YojE is a protein from the Bacillaceae, and the sequence used here may be a single domain of it. The site of interest is a mostly helical surface, with hydrophobic side chains flanked by charged ones.

Target sequence: MNISELLASYRSLWINRKLPVEDGEEKTLLQAIKKDLKDELTHPRLRKNSADKFLAATKRIMNSSLEDNVKLHLIKLHLLVLDEVKDK

The binder starts as this 125-residue nanobody: QVQLQESGGGTVQPGGSLKLSCSAAPETDYSIILMGWFRQAPGQEREFVAGIAWENGSTYYADSVKGRFTISRDNAMNAVYLQMNSVKAEDTAVYYCAAIIVSYPGGRLTVGLYWGQGTQVTVSS

In silico complex, binder last:
């Protein structure tokens, strides 16, 4: 599965997010996942921890119409990013 | 298909210890991606407790349990354990095992999120 397909699939999980590509598709995807897991769009005092955000993201992916191989890749990418940010 | 079997719940005194276990029944070819524990107290939303990634062994903990709970795994048994030490009244909840598992029923890749039935932990004198 190529990065363009993964990014398109990730965009399909959201109604309101455009995720414009600025520095390449892989960086765009990983930064979007990182911002979501860090809850950066929420006021700092109200932010959920990254593990709760990971569960929410996993449920979003699992409830989607994406093919299972795509779901697996997206979940693994989220886990990679979670490991990077897990002390939020 | 895949079933999670939990055990180890019960009553424990404040400051005491309890160990929870959860295993995935080995019925077909499958691979665990992530296993862990959530809990739910009466009137509360289900909250994350601890998790472990199967590939690299990385562990994850809710802030409320860091330093008191330890998650571990047994790859041969496809099992995860939650060692609960220095338990507090606020740890009283139904504890649910959860897992993300990849399997190949009929040769077709399937990714699922699975939950156990829950095991009660009660911290009381």

All structures and binding effects described here are computed by a model, with none measured at the bench. Numbering is sequential along each chain, not by an antibody scheme.

The nanobody's CDR1 loop rests on target F54 and L72, CDR2 on the target's L79 to K86 stretch, and CDR3 around target M62 and D68. Each mutant is compared with its parent sequence, the best design so far.

## Mutant 1: I100F

In CDR3, I100 sits against target T58 and I75. Is binding worse or better with I100F?

Prediction: Worse. The model cannot place this mutant confidently on the target. With only one replacement involved, a reasonable inference is that the larger, rigid ring fits poorly where branched isoleucine sat.

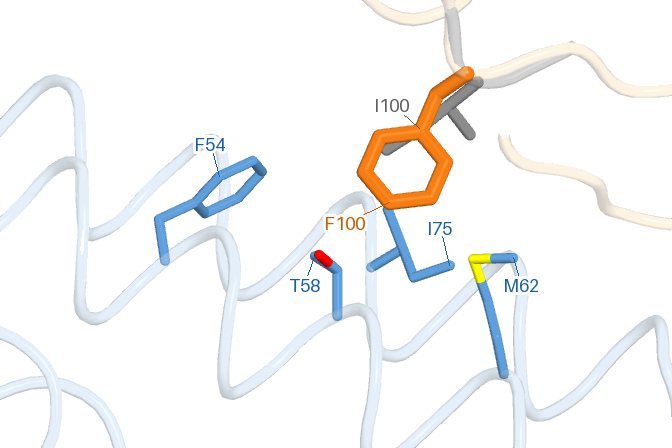
I100F near target F54, T58, M62 and I75, with the old side chain gray, the new one orange and target residues blue. Dashes in these pictures mark polar contacts in a single prediction; the description keeps to bonds found in a majority of the models.

## Mutant 2: S58V/L109M/G112Y

CDR2's S58 hydrogen-bonds to target D83. In CDR3, L109 leans on target D68 and G112 grazes target M62. Could these replacements weaken the interaction?

Prediction: Yes, they likely weaken it. No reliable pose emerges. Valine lacks serine's hydrogen-bonding hydroxyl and tyrosine demands far more room than glycine, so either could contribute.

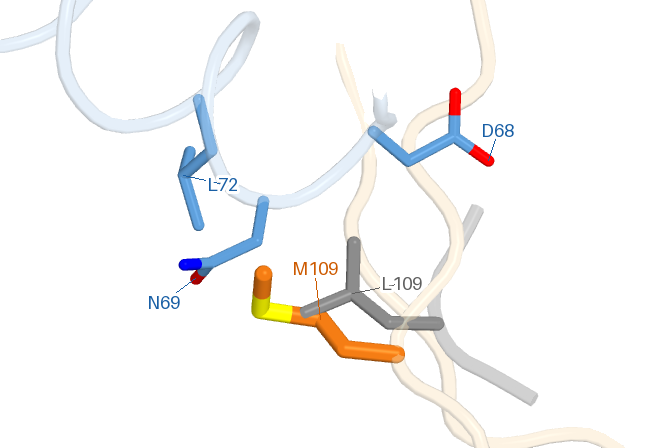
L109M beside target D68, N69 and L72.

## Mutant 3: A53P/S58G/L109E

CDR2's A53 touches target L79, while S58 and L109 meet target D83 and D68, respectively. Should this mutant bind worse than the parent sequence?

Prediction: Yes, worse than the parent. Its placement is uncertain. Proline and glycine may reshape CDR2, and glutamate may be repelled by target D68.

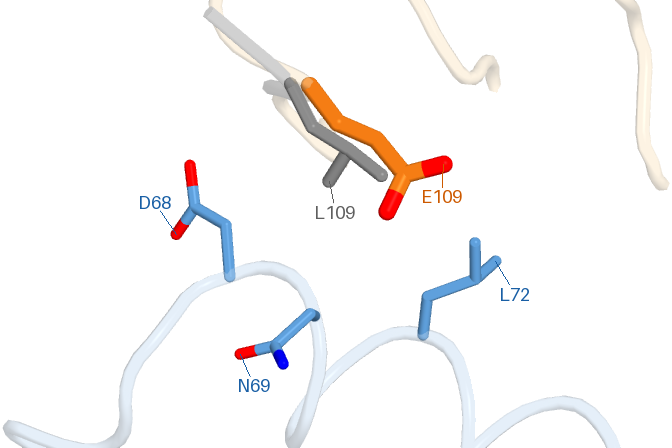
L109E with target D68, N69 and L72.

## Mutant 4: S58Y/Y60T/T110A

In CDR2, S58 bonds to target D83 and Y60 lies across target L79, L82, D83 and K86. CDR3's T110 brushes target D68. Does this mutant hold on more tightly?

Prediction: Seemingly not; its grip loosens. The model finds no convincing arrangement. Threonine probably cannot cover the surface that the Y60 ring does, though the other replacements may share the blame.

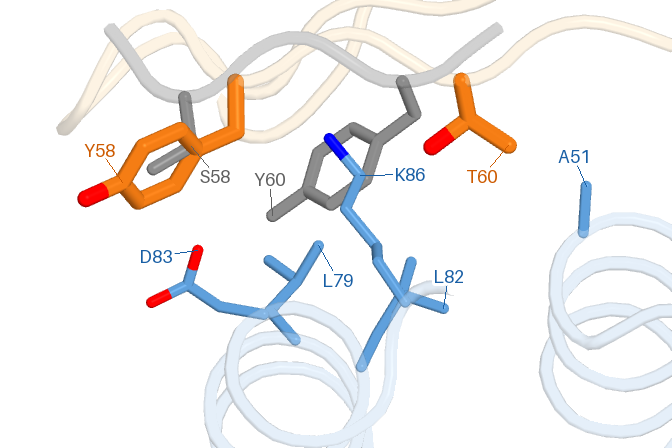
Y60T and S58Y among target A51, L79, L82, D83 and K86.

## Mutant 5: T59E/V102M/V111N/G112F

CDR2's T59 skims target K86. In CDR3, V102 contacts target L72, G112 grazes target M62, and V111 nestles among target M62, D68 and L72, with a backbone hydrogen bond to that aspartate. Is binding preserved, improved or reduced?

Prediction: Reduced. The pose is too uncertain to read contacts from. Polar asparagine may suit the largely greasy surroundings of V111 poorly, but it is one of four changes.

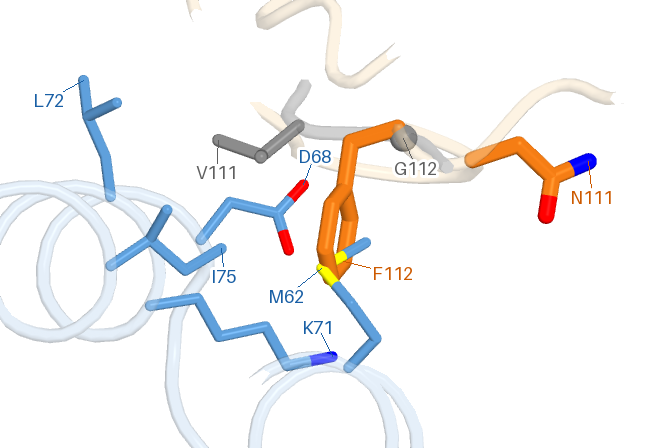
V111N and G112F, overlaid on the parent's pose, with target M62, D68, K71, L72 and I75.

## Mutant 6: T28V/L34F/T110S

In CDR1, T28 has no lasting target contact and L34 rests on target F54. T110 lightly touches target D68. Is binding worse or better with these replacements?

Prediction: Better, and this becomes the parent sequence. F34 still meets target F54, while V28 and S110 stay peripheral. Elsewhere, I100 gains contact with target F54, and Y60 trades packing against target L79 for a hydrogen bond to target D83. Pairing two aromatic rings may help, although L34F is not tested alone.

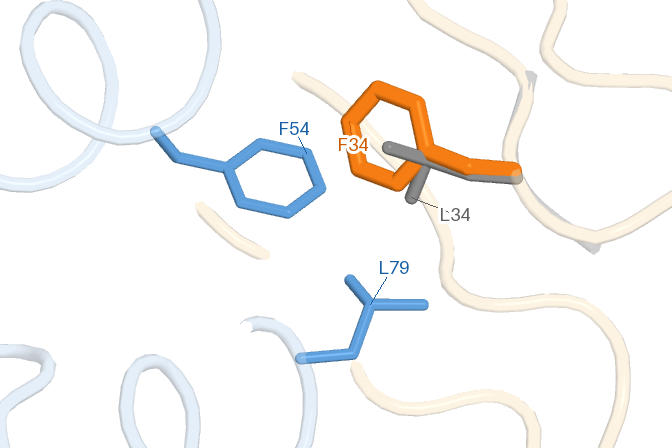
L34F next to target F54 and L79.

## Mutant 7: I33Y/T59D/V102M/S110H

CDR1's I33 and CDR3's V102 both press on target L72. T59 now has a backbone hydrogen bond to target K86, and S110 brushes target D68. Could this combination weaken the interaction?

Prediction: Yes, it likely weakens it greatly. No dependable pose remains. Two larger side chains may crowd target L72, though their effects cannot be separated from the rest.

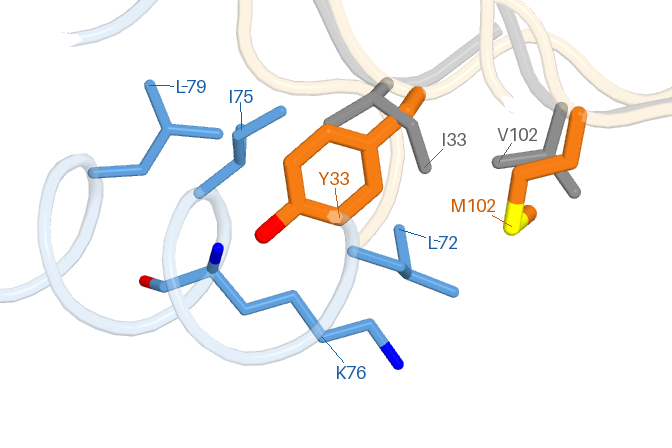
I33Y and V102M around target L72, I75, K76 and L79.

## Mutant 8: T59E/Y60M/S110H/G112N

Y60 covers target L82, D83 and K86, and T59 bonds to the same lysine. S110 and G112 just reach target D68 and M62. Should we expect worse binding than the parent's?

Prediction: Yes, worse. M60 retains only target L82, while the other three positions keep their contacts. Losing tyrosine's broad ring and its hydrogen bond to target D83 is the likeliest explanation.

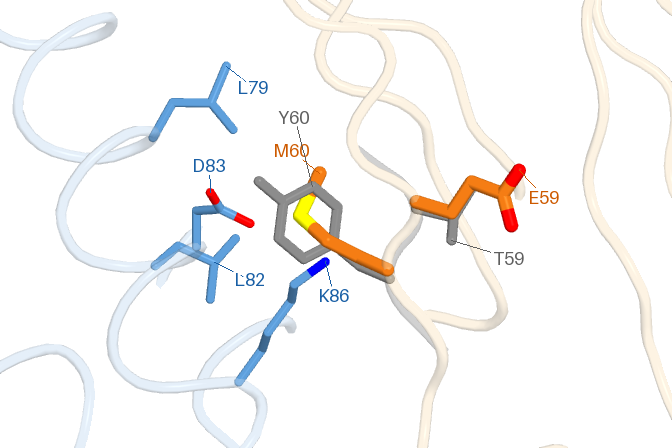
Y60M and T59E alongside target L79, L82, D83 and K86.

## Mutant 9: P105V/S110T/L113E

Within CDR3, P105 makes no consistent target contact, S110 skims target D68, and L113 lies against target M62. Does this mutant grip more tightly?

Prediction: Seemingly not; its hold weakens. V105 and T110 remain marginal, E113 touches target K59 and M62, and I100 loses target I75. The loop may shift without its proline, but the contacts identify no clear cause.

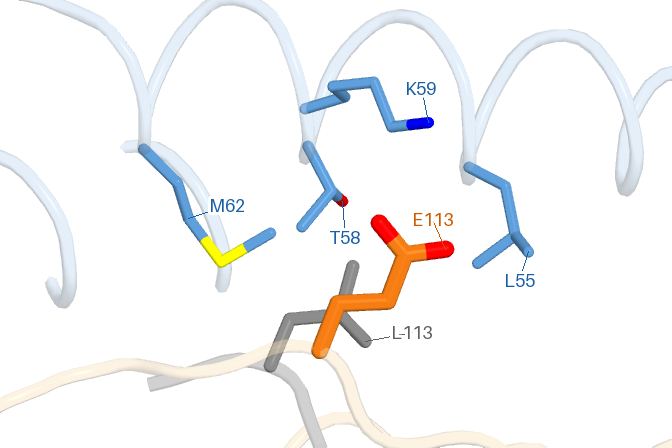
L113E near target L55, T58, K59 and M62.

## Mutant 10: T59D

T59 meets target K86 through a backbone hydrogen bond. Is binding preserved, improved or reduced following T59D?

Prediction: Improved, so D59 joins the parent sequence. The same backbone bond persists, and no new contact explains the gain. Attraction between the negative aspartate and the target's positive lysine is a plausible reason.

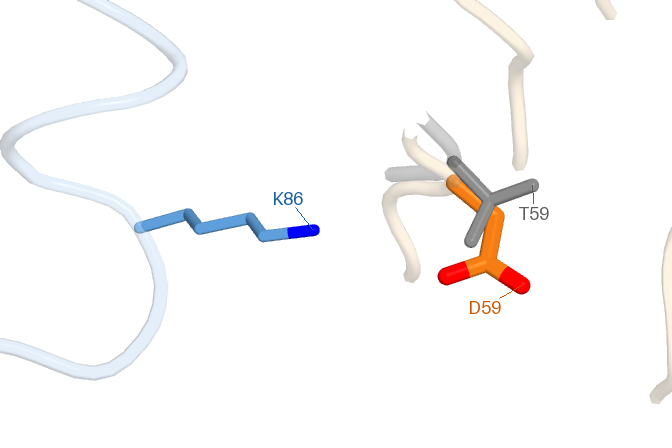
T59D beside target K86.

## Mutant 11: Y30F/N56T/V111L/L113E

CDR1's Y30 has no stable target contact, and CDR2's N56 grazes target D83. V111 sits against target M62 and D68, and L113 against target L55 and M62. Do these replacements make binding worse or better?

Prediction: Better, and all four carry forward. L111 keeps valine's contacts, including the backbone bond, and adds target K71 and L72. F30 and T56 make no steady contact, and E113 only brushes target M62.

Elsewhere, D59 gains a salt bridge with target K86, and framework Y61 a backbone hydrogen bond to target N49. Framework F48 exchanges target D52 for L55, and binder E45 loses its salt bridge with target K48. Leucine's longer reach may fill the space between target side chains better, though its contribution is not isolated.

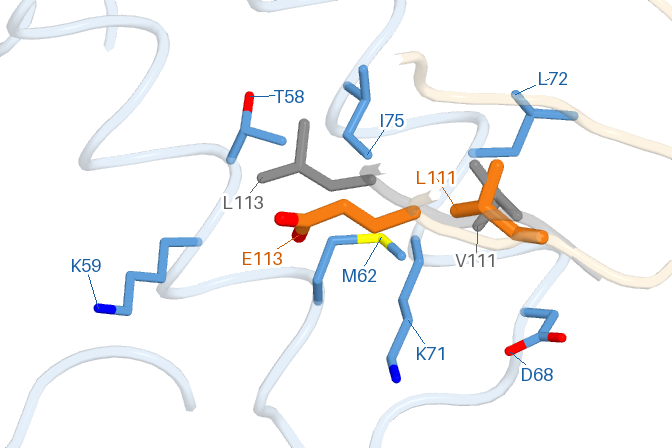
V111L and L113E with target T58, K59, M62, D68, K71, L72 and I75.

## Mutant 12: D29T/D59T/S110T/L111V

CDR1's D29 has no regular target partner, D59 pairs with target K86, and S110 skims target D68. L111 contacts target M62, D68, K71 and L72. Could these replacements weaken the interaction?

Prediction: Yes, probably by a lot. T59 loses both the salt bridge and the backbone bond, and V111 falls short of target K71. Y61 and L109 also let go of target N49 and N69, respectively. The reversions at 59 and 111 are the natural suspects.

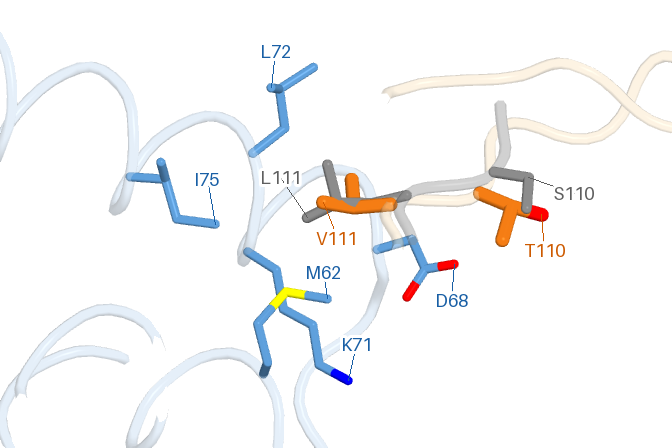
L111V and S110T facing target M62, D68, K71, L72 and I75.

## Mutant 13: F34Y/D59S/L109F/L111F

F34 now rests on target F54, L55 and L79, and D59 holds target K86. L109 lies along target D68 and N69, with L111 between target M62 and L72. Should this mutant bind worse than its parent?

Prediction: Yes, far worse. The model settles on no trustworthy pose. Possible causes include a hydroxyl in a hydrophobic patch, a lost charge pair and two bulky rings in CDR3.

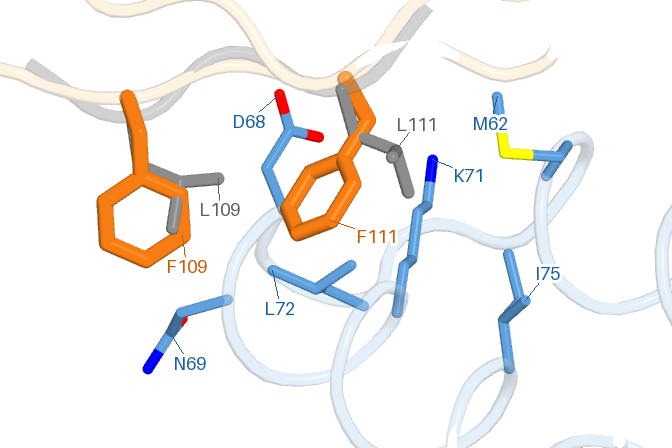
L111F and L109F, overlaid on the parent's pose, with target M62, D68, N69, K71, L72 and I75.

## Mutant 14: F34R/D59H/G112R

F34 occupies the hydrophobic patch around target F54, D59 pairs with target K86, and G112 grazes target M62. Does this mutant hold the target more tightly?

Prediction: Seemingly not; its grip loosens sharply. It cannot be positioned with confidence. The arginines would bring charge against nonpolar surfaces, and histidine gives up the negative charge that probably suits target K86.

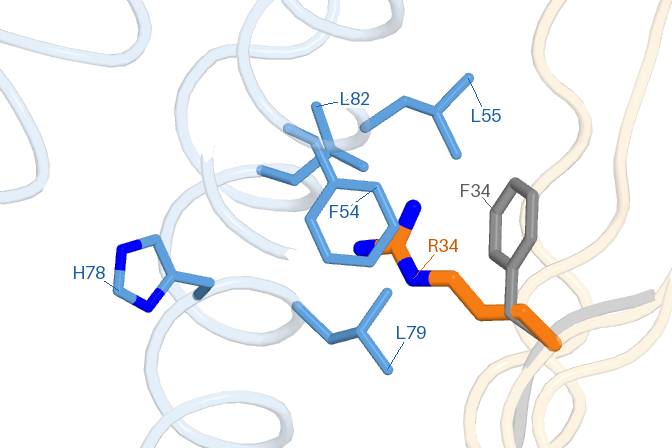
F34R, overlaid on the parent's pose, among target F54, L55, H78, L79 and L82.

## Mutant 15: F34L/L109F/S110A/L111G

F34 covers target F54, L55 and L79. L109, S110 and L111 run past target D68, with L111 also reaching target M62, K71 and L72. Is binding preserved, improved or reduced?

Prediction: Greatly reduced. There is no reliable complex to inspect. Glycine removes the side chain at 111 and may slacken the loop, while leucine at 34 may cover less of its patch.

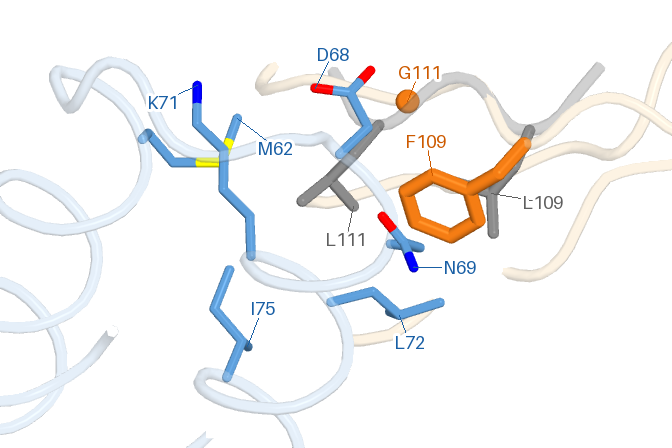
L109F and L111G, overlaid on the parent's pose, near target M62, D68, N69, K71, L72 and I75.

## Mutant 16: D59T/L109F/S110P/L111I

D59 bridges to target K86, and L109 touches target D68 and N69. S110 brushes target D68, which L111 holds through packing and a backbone hydrogen bond. Is binding worse or better with these replacements?

Prediction: Much worse. F109 and P110 keep similar contacts, but T59 scarcely reaches target K86, and I111 gains target I75 while losing target D68. F34, F48 and Y61 lose target L79, L55 and N49, respectively. Proline and isoleucine may distort CDR3, compounding the lost salt bridge.

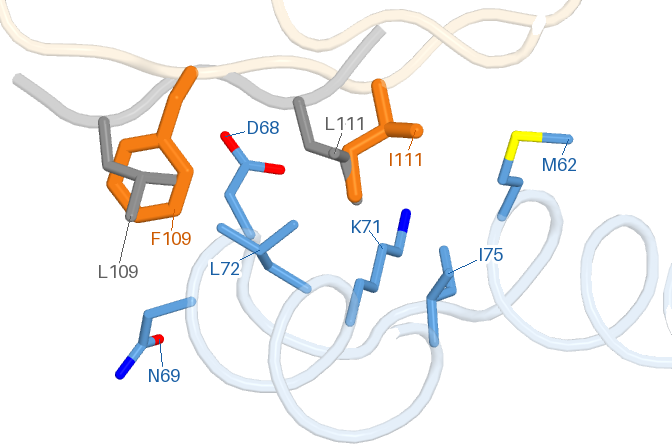
L111I and L109F beside target M62, D68, N69, K71, L72 and I75.

## What YojE wants from a binder

The best design overall is mutant 11, which carries T28V/Y30F/L34F/N56T/T59D/T110S/V111L/L113E. It is predicted to bind far better than the starting nanobody, with moderate confidence in the modelled interface.

Final sequence: QVQLQESGGGTVQPGGSLKLSCSAAPEVDFSIIFMGWFRQAPGQEREFVAGIAWETGSDYYADSVKGRFTISRDNAMNAVYLQMNSVKAEDTAVYYCAAIIVSYPGGRLSLGEYWGQGTQVTVSS

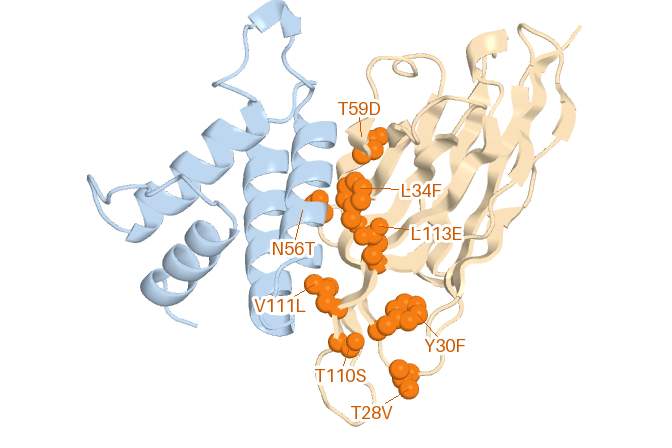
The final complex, with the target pale blue, the binder pale orange and side chains that differ from the start as orange spheres.

The predictions favor a hydrophobic center of closely fitted side chains. Binder F34 covers target F54, L55 and L79, while binder L111 reaches target M62, K71 and L72 and keeps a backbone bond to target D68. Aliphatic I33, I100, V102 and L109 complete the binder's surface, supported by framework F38 and F48.

At the edge, they favor polar partners in CDR2: serine at 58 for target D83, aspartate at 59 for target K86, and tyrosine at 60 across target L82 and K86.

They disfavor extra bulk at binder positions 33, 100, 102 and 112, polar or charged groups at 34, loss of the ring at 60, and departures from leucine at 109 and 111. Only the benefit of T59D and the cost of I100F come from single replacements, so the other preferences are inferred from combinations.